# Swaps at a minibinder interface with a Mur ligase domain

The target was a Mur ligase N-terminal catalytic domain-containing protein from Bacteroidota.

Target sequence: MEFNAIKKIYFIGIGGIGMSALARYFTLHGAEVHGYDRTETDLTRALAAEGMHVHYTDDVNLIPEGVDLVVWTPAVP

Starting binder sequence: EFRVNVLLRSGELFIMTVENATREQQNLATVAAGPLVSGMIPSSLSRSEKRKELIKIFKELFPNADEKNIELIADEAIDAIEQ

Backbone model:
Amino acid sequence: MEFNAIKKIYFIGIGGIGMSALARYFTLHGAEVHGYDRTETDLTRALAAEGMHVHYTDDVNLIPEGVDLVVWTPAVP
Amino acid sequence: EFRVNVLLRSGELFIMTVENATREQQNLATVAAGPLVSGMIPSSLSRSEKRKELIKIFKELFPNADEKNIELIADEAIDAIEQ
Repeated sequence: MEFNAIKKIYFIGIGGIGMSALARYFTLHGAEVHGYDRTETDLTRALAAEGMHVHYTDDVNLIPEGVDLVVWTPAVP
Repeated sequence: EFRVNVLLRSGELFIMTVENATREQQNLATVAAGPLVSGMIPSSLSRSEKRKELIKIFKELFPNADEKNIELIADEAIDAIEQ
């Protein structure tokens, strides 16, 4: 895999402490960050204000095309 | 057990597992896989160099994290990648 090709990342459970920290890290390094969480919180709204694309509906049509990485933990529905 | 999954566009699936993970260990494990798998930490680096870069990221994102947890999870993440 070409390491300079990672441009778009999708997080399932983006509002978790670890997930949000990683999402911010990739955003600061120029990646386009998208994410899903079932619950809208102050944290997920802050992520959106930072330029991340956050959605709260479990709908596969909201997953962007061309995702380079998908990150999740099994505890996320 | 705590599990972090990273799926690449290639279809390759990376899985990291931490047994009996504390909350802090879970947070560290969650942030570890992306930088290693994406190549932001180059795969060509030696183990010690990868470890150093990953610990630097952990401290940047979690400045109050316990040093033992930082070192443990960094080693676990690199082991998972190099299997």

Every structure and every binding outcome described here was computed by a model, not measured, and none should be taken as an experimental result.

## The binder's first strand along the target's edge strand

The first mutant, made from the starting design (the first incumbent, or best design so far), carried F2N + L8Y. The takeaway for F2N + L8Y: predicted binding deteriorated sharply, and the incumbent stayed. Both residues sit on the binder's first strand, where F2 had rested against the target's T73 and L8 against its L69. The model found no dependable placement for the mutant, so its new contacts cannot be read. Both swaps replaced a greasy side chain with a more polar one, which may have cost hydrophobic contact, but the pair does not show which mattered more.

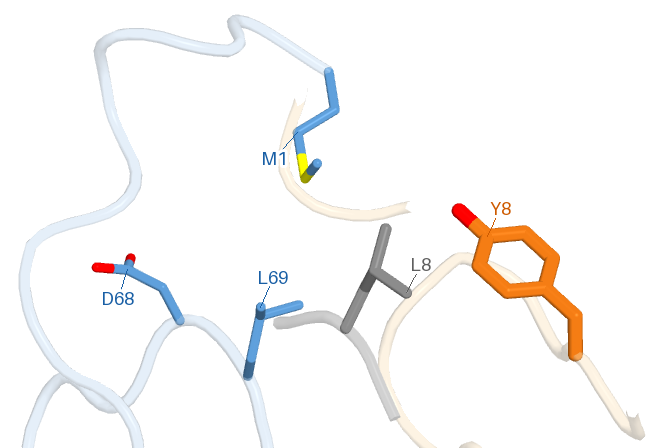
Close-up of L8Y laid onto the earlier design's pose, with the old side chain in gray, the new one in orange and the target's M1, D68 and L69 in blue. Here and below, any dashes link polar atoms that lie close in one sampled model; the discussion ignores those that don't recur across predictions.

The binder was next altered by L7I + V37M. Its predicted grip on the target was thereby kept about as it was, and the incumbent was retained. L7, on the first strand, paired backbone to backbone with the target's V70 and laid its side chain on W72. I7 kept both contacts and also reached V70. V37, on the first helix, had only grazed M1 and L69, and M37 still grazed L69. Elsewhere, the binder's L13 lost W72 and M40 lost F26. All the side chains exchanged were hydrophobic, which probably explains the small effect.

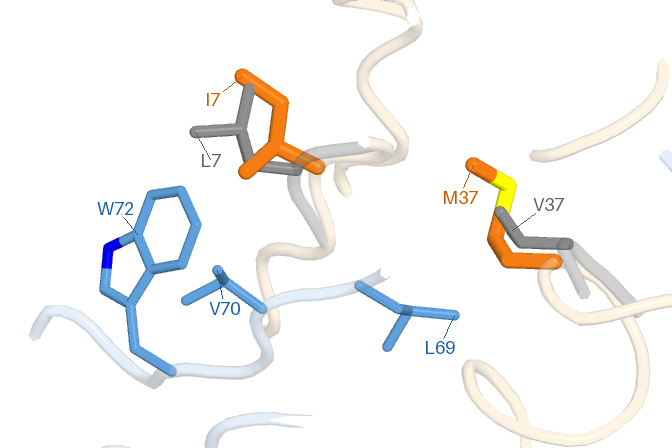
Close-up of L7I and V37M, with the target's L69, V70 and W72.

The next mutant combined N5L + N27K. Were N5L + N27K adopted, the model expected the target to be held far more weakly, so the incumbent stayed. N5 on the first strand hydrogen-bonded through its backbone to the backbone of the target's W72 and rested its side chain on the same residue. N27, on the first helix, lay against I17. The mutant had no reliable predicted pose, so neither new contact could be judged. One possible reason is that K27 brought a long, charged side chain to a greasy neighbor, but the pairing leaves L5 equally open to blame.

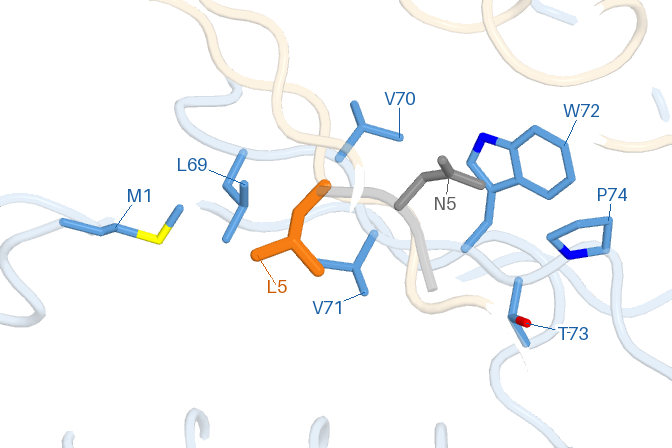
Close-up of N5L, with the target's M1, L69, V70, V71, W72, T73 and P74.

## The first helix, from G18 to F26

The takeaway for T30I: predicted binding deteriorated sharply, and the incumbent was unchanged. T30 sits on the binder's first helix, where it lay against the target's G18 and M19. With I30 the model could no longer place the binder with confidence. Isoleucine is greasier than threonine and lacks its hydroxyl group. That loss of polarity may have mattered, though the contacts do not show how.

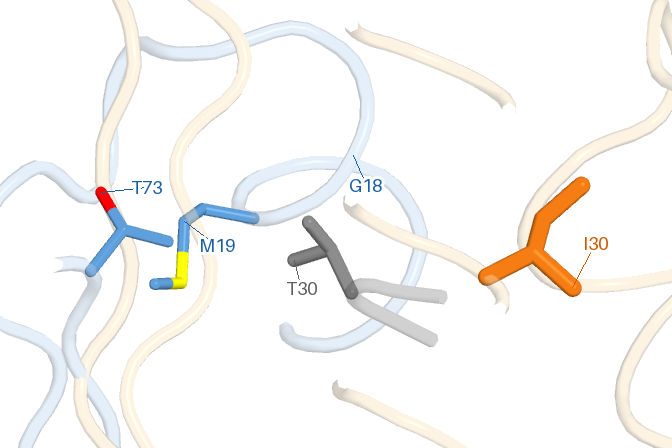
Close-up of T30I laid onto the earlier design's pose, with the target's G18, M19 and T73.

The binder was then altered by S38M. Its predicted grip on the target was thereby loosened, and the swap was not carried forward. S38, further along the first helix, had nestled against the target's I6 and F26. M38 kept F26, gave up I6 and reached L69 instead. The mutant therefore traded one greasy neighbor for another without a predicted gain. A likely reason is size, since methionine is much longer than serine and may have fitted this spot less well.

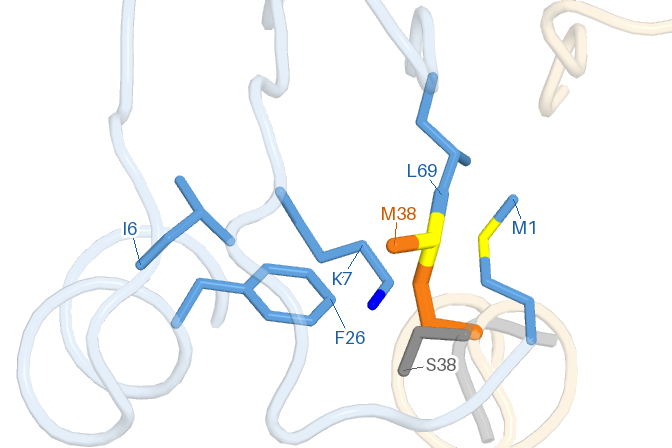
Close-up of S38M, with the target's M1, I6, K7, F26 and L69.

## The two ends: F2 and F62

The next mutant carried F2L + F62Y. Were F2L + F62Y adopted, the target was expected to be held far more weakly, and the incumbent stood. F2 lay against the target's T73, at one end of the first strand. F62, in the loop after the second helix, lay against A21. No trustworthy pose emerged for the mutant. F2L removed an aromatic ring, while F62Y kept the ring but added a polar hydroxyl beside a small, greasy alanine. Either change could have done the harm, and the contacts do not separate them.

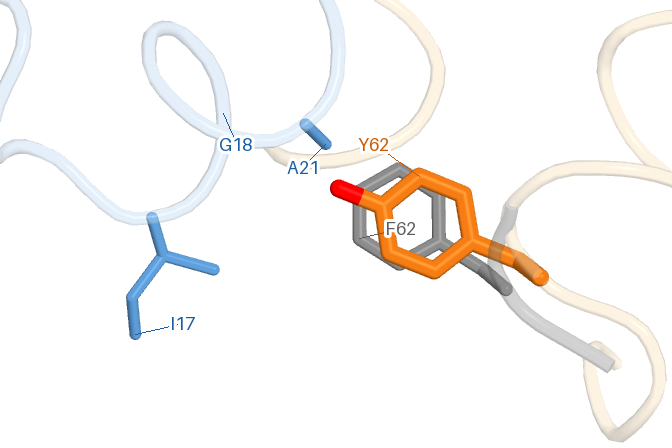
Close-up of F62Y, with the target's I17, G18 and A21.

## The center of the first strand, facing W72

The takeaway for N5F + L7R: predicted binding improved, and this mutant became the incumbent. Both backbone pairings survived, F5 with the target's W72 and R7 with V70. The side chain at position 5 still lay against W72 and now reached P74 as well, while R7 kept the contact with W72 that L7 had made. A plausible reason is that an aromatic ring suits W72 and P74 better than a small polar asparagine. The two swaps arrived together, however, so neither could be credited alone.

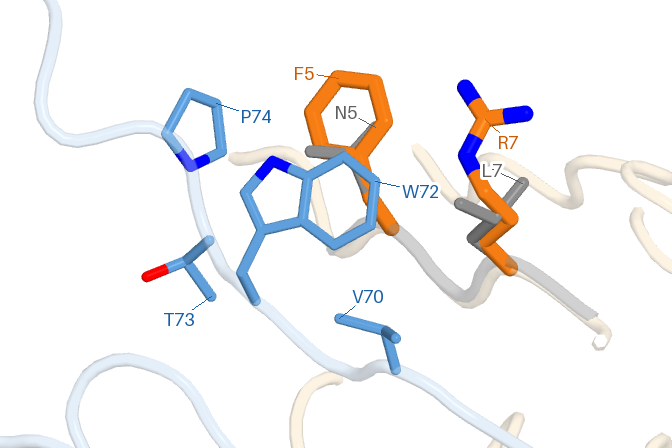
Close-up of N5F and L7R, with the target's V70, W72, T73 and P74.

## V31 on the first helix, and V4 across from it

The binder was altered by V31S. Its predicted grip on the target was thereby loosened severely, and the swap was dropped. V31, on the first helix, had rested against the target's G18 and L22. The model had no firm placement for the S31 mutant. Serine is smaller and more polar than valine, so it probably offered L22 a poorer greasy surface.

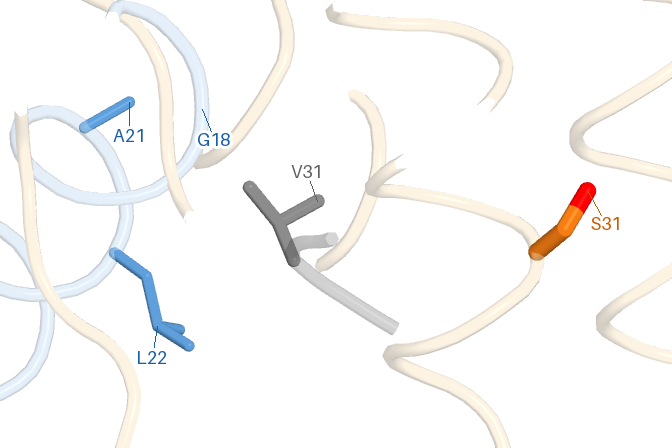
Close-up of V31S laid onto the earlier design's pose, with the target's G18, A21 and L22.

The position came up again in V4I + V31A. Were V4I + V31A adopted, the target was expected to be held more weakly, so the incumbent remained. On the first strand, V4 had only skimmed V71, W72 and T73, whereas I4 settled against V71 and T73. On the helix, A31 lost G18 and merely grazed L22, although the binder's N27 picked up G18. The shorter alanine probably gave up useful contact, in keeping with V31S, but this pair does not prove that V31A outweighed V4I.

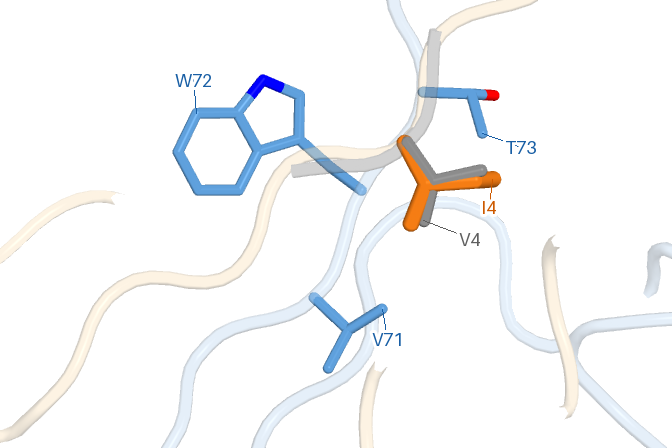
Close-up of V4I, with the target's V71, W72 and T73.

## The loop after the first helix

The takeaway for P42Y: predicted binding deteriorated, and the incumbent was kept. P42, in the loop that follows the first helix, had only brushed the target's E2, and Y42 only brushed M1. The larger differences lay elsewhere. N27 gained G18 and S38 gained F3, while V31 and P35 both lost L22 and M40 lost Y25. The new ring made little contact of its own, so the cost may have come from these shifts along the helix.

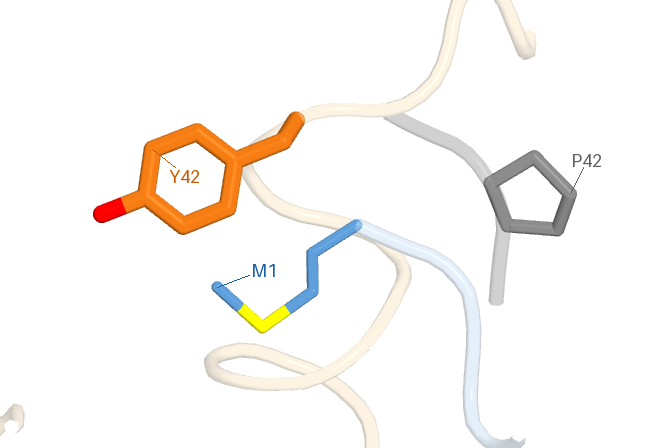
Close-up of P42Y, with the old binder laid onto the new pose and the target's M1 shown.

## Both ends of the first strand, from P74 to D68

The binder was altered by F5I. Its predicted grip on the target was thereby tightened, and the I5 mutant became the incumbent. I5 kept the backbone pairing with the target's W72 and the side-chain contacts with W72 and P74. Around it, N27 gained G18, but L13 lost W72, and V31 and P35 lost L22. The contacts do not explain the gain. They show only that a greasy, non-aromatic side chain could fill the same place.

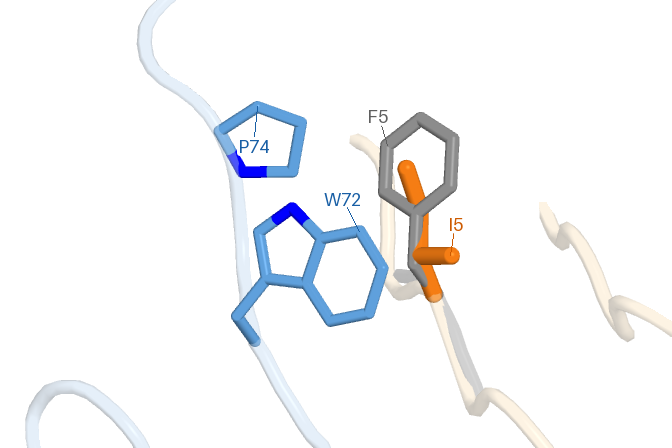
Close-up of F5I, with the target's W72 and P74.

Were R3E adopted, the model expected the target to be held far more weakly, and the incumbent stayed. R3, near the start of the first strand, had laid its side chain along the target's P74. The E3 mutant had no dependable pose. The swap reversed the charge and shortened the side chain. The shorter reach may have mattered, but P74 is uncharged, so the contacts do not explain the size of the loss.

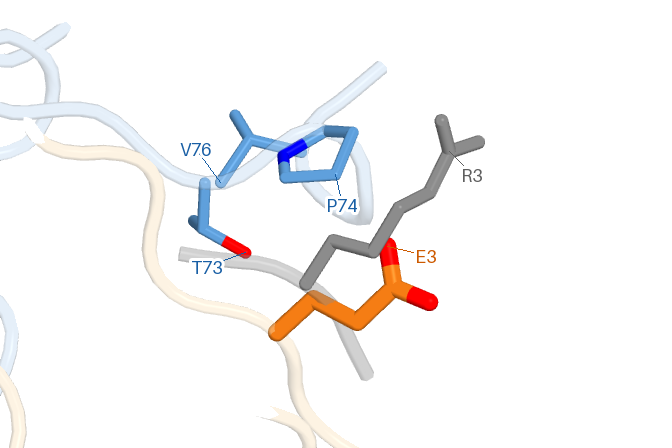
Close-up of R3E, with the target's T73, P74 and V76.

The takeaway for R9K: predicted binding held steady, and the incumbent was retained. R9, in the loop just after the first strand, paired through its backbone with the backbone of the target's D68, while its positive side chain formed a salt bridge with the same residue. K9 kept both interactions and also touched G66. Lysine carries the same positive charge as arginine, which probably explains why so little changed.

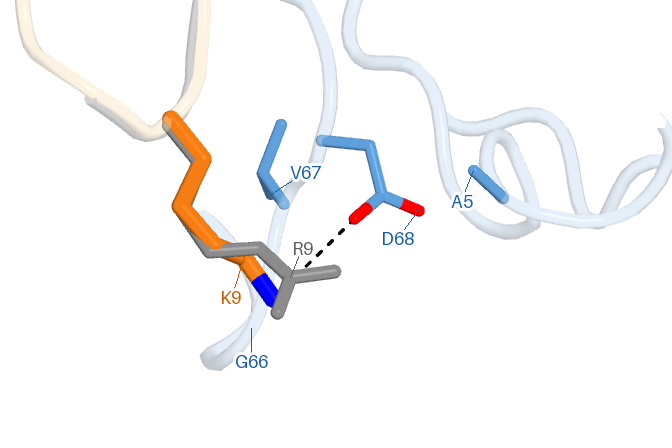
Close-up of R9K, with the target's A5, G66, V67 and D68.

The binder was altered by I5W. Its predicted grip on the target was thereby loosened severely, and I5 was kept. W5 preserved the backbone pairing with the target's W72 and still touched both W72 and P74. Elsewhere, P35 gained L22 and L61 gained A21, while N27 lost G18. The local contacts therefore do not account for the loss. Size is a reasonable suspicion, since tryptophan is bulkier than either the isoleucine or the phenylalanine accepted here.

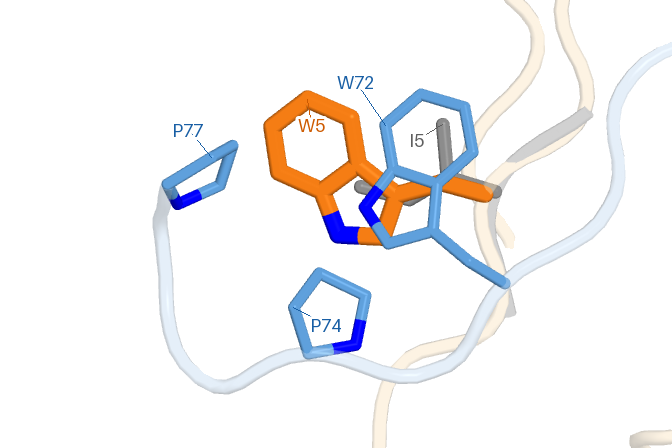
Close-up of I5W, with the target's W72, P74 and P77.

The next mutant combined I5F + R9K. Were I5F + R9K adopted, the target was expected to be held more weakly, and the incumbent stood. F5 kept its backbone pairing and its contact with the target's W72 but lost P74. K9 kept the salt bridge with D68. L13 regained W72, V31 and P35 regained L22, and N27 lost G18. Because R9K alone had changed little, I5F probably carried most of the cost, which agrees with the gain from the reverse swap.

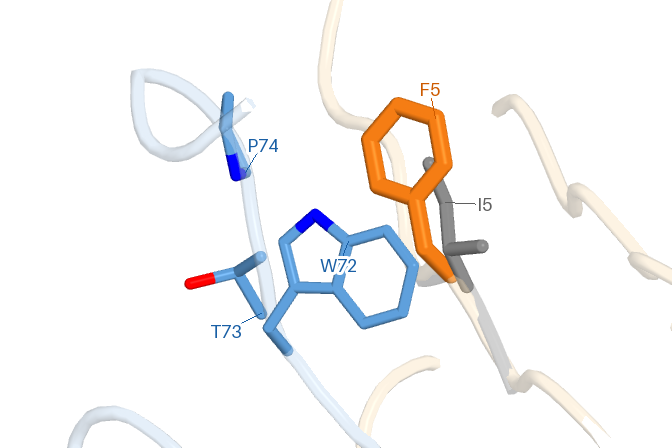
Close-up of I5F, with the target's W72, T73 and P74.

The takeaway for L8E: predicted binding deteriorated sharply, and the incumbent was unchanged. L8, late in the first strand, had rested against the target's M1 and L69. E8 merely grazed L69 and D68. The swap put a negative charge where a greasy side chain had been, close to the target's own negative D68. Lost hydrophobic contact, perhaps with some repulsion, is the likely reason.

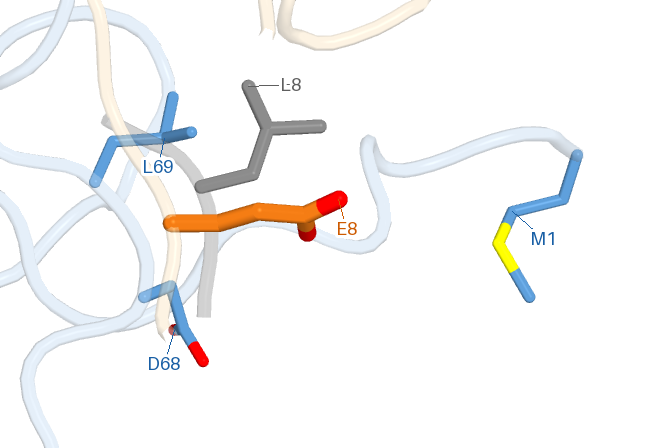
Close-up of L8E, with the target's M1, D68 and L69.

## Position 5 with position 35

The binder was altered by I5F + P35L. Its predicted grip on the target was thereby tightened, and the mutant became the incumbent. F5 held the backbone pairing with the target's W72 and touched both W72 and P74. On the first helix, P35 had only skimmed L22 and Y25, whereas L35 lay firmly against both. L13 also gained W72, and S38 gained F3. Since F5 had been predicted weaker than I5 when P35 was present, the larger greasy surface of L35 probably supplied the gain, although P35L was never tried alone.

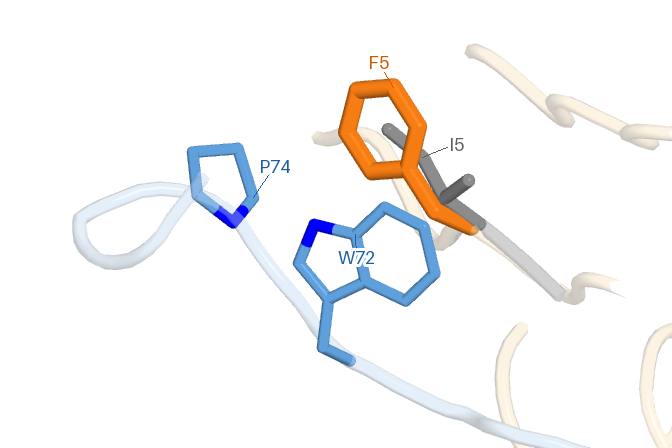
Close-up of I5F, with the target's W72 and P74.

## Position 7 and the outward side of the first helix

The last mutant carried R7L + Q25K. Were R7L + Q25K adopted, the target was expected to be held about equally tightly, so the incumbent stayed. L7 kept the backbone pairing with the target's V70 and the side-chain contact with W72, just as R7 had. Position 25, on the first helix, had no steady contact with the target before or after. The side chain at position 7 therefore seemed to matter little, unless Q25K masked an effect.

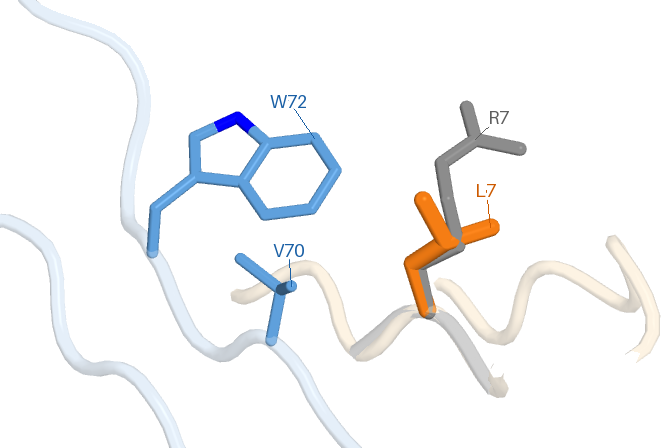
Close-up of R7L, with the target's V70 and W72.

## The final complex

The best design overall was the mutant that brought in I5F + P35L. It differed from the starting design by N5F, L7R and P35L, and its predicted binding was far better.

Final binder sequence: EFRVFVRLRSGELFIMTVENATREQQNLATVAAGLLVSGMIPSSLSRSEKRKELIKIFKELFPNADEKNIELIADEAIDAIEQ

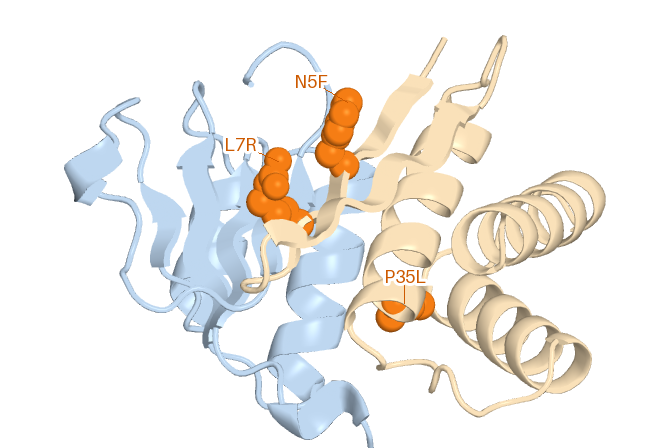
The whole final complex, with the target in pale blue, the binder in pale orange and the side chains that differ from the start as orange spheres.

## What this target wants from a binder

The predictions favored a first strand that lined up with the target's edge strand and paired through its backbone with W72, V70 and D68. Position 5 carried much of that strand's side-chain contact. It wanted a greasy residue against W72 and P74, either isoleucine or phenylalanine depending on the rest of the design, and not tryptophan. Leucine there was tried only alongside N27K, so it remains unsettled. Position 7 tolerated leucine, isoleucine and arginine, provided the backbone pairing remained.

Position 8 called for a greasy side chain against L69. Glutamate was predicted to be very costly there, and tyrosine failed in company with F2N. Position 9 wanted a positive charge for D68, from either arginine or lysine. Position 3 favored arginine over glutamate, for reasons the contacts left unclear. Phenylalanine is the cautious choice at positions 2 and 62, though every swap there was made in a pair.

On the first helix, the predictions favored threonine at 30 and valine at 31, beside G18. Serine at 31 was very costly, and alanine fared worse in a pair. Leucine at 35 probably helped by covering L22 and Y25. Serine at 38 was preferred to the longer methionine, and proline at 42 to tyrosine. Asparagine at 27 touched I17 and G18 in the final design and is best kept, though lysine was tested only with N5L. M40, I57 and L61 also met the target's helices, around Y25, but were never varied, so their contacts suggest a role without testing it.

In short, the predictions favor greasy side chains of moderate size against W72, P74, L69 and L22, a positive charge facing D68, and modest side chains where the helix passes G18. They advise against placing a negative charge beside L69 and D68, or forcing extra bulk into positions 5 and 38.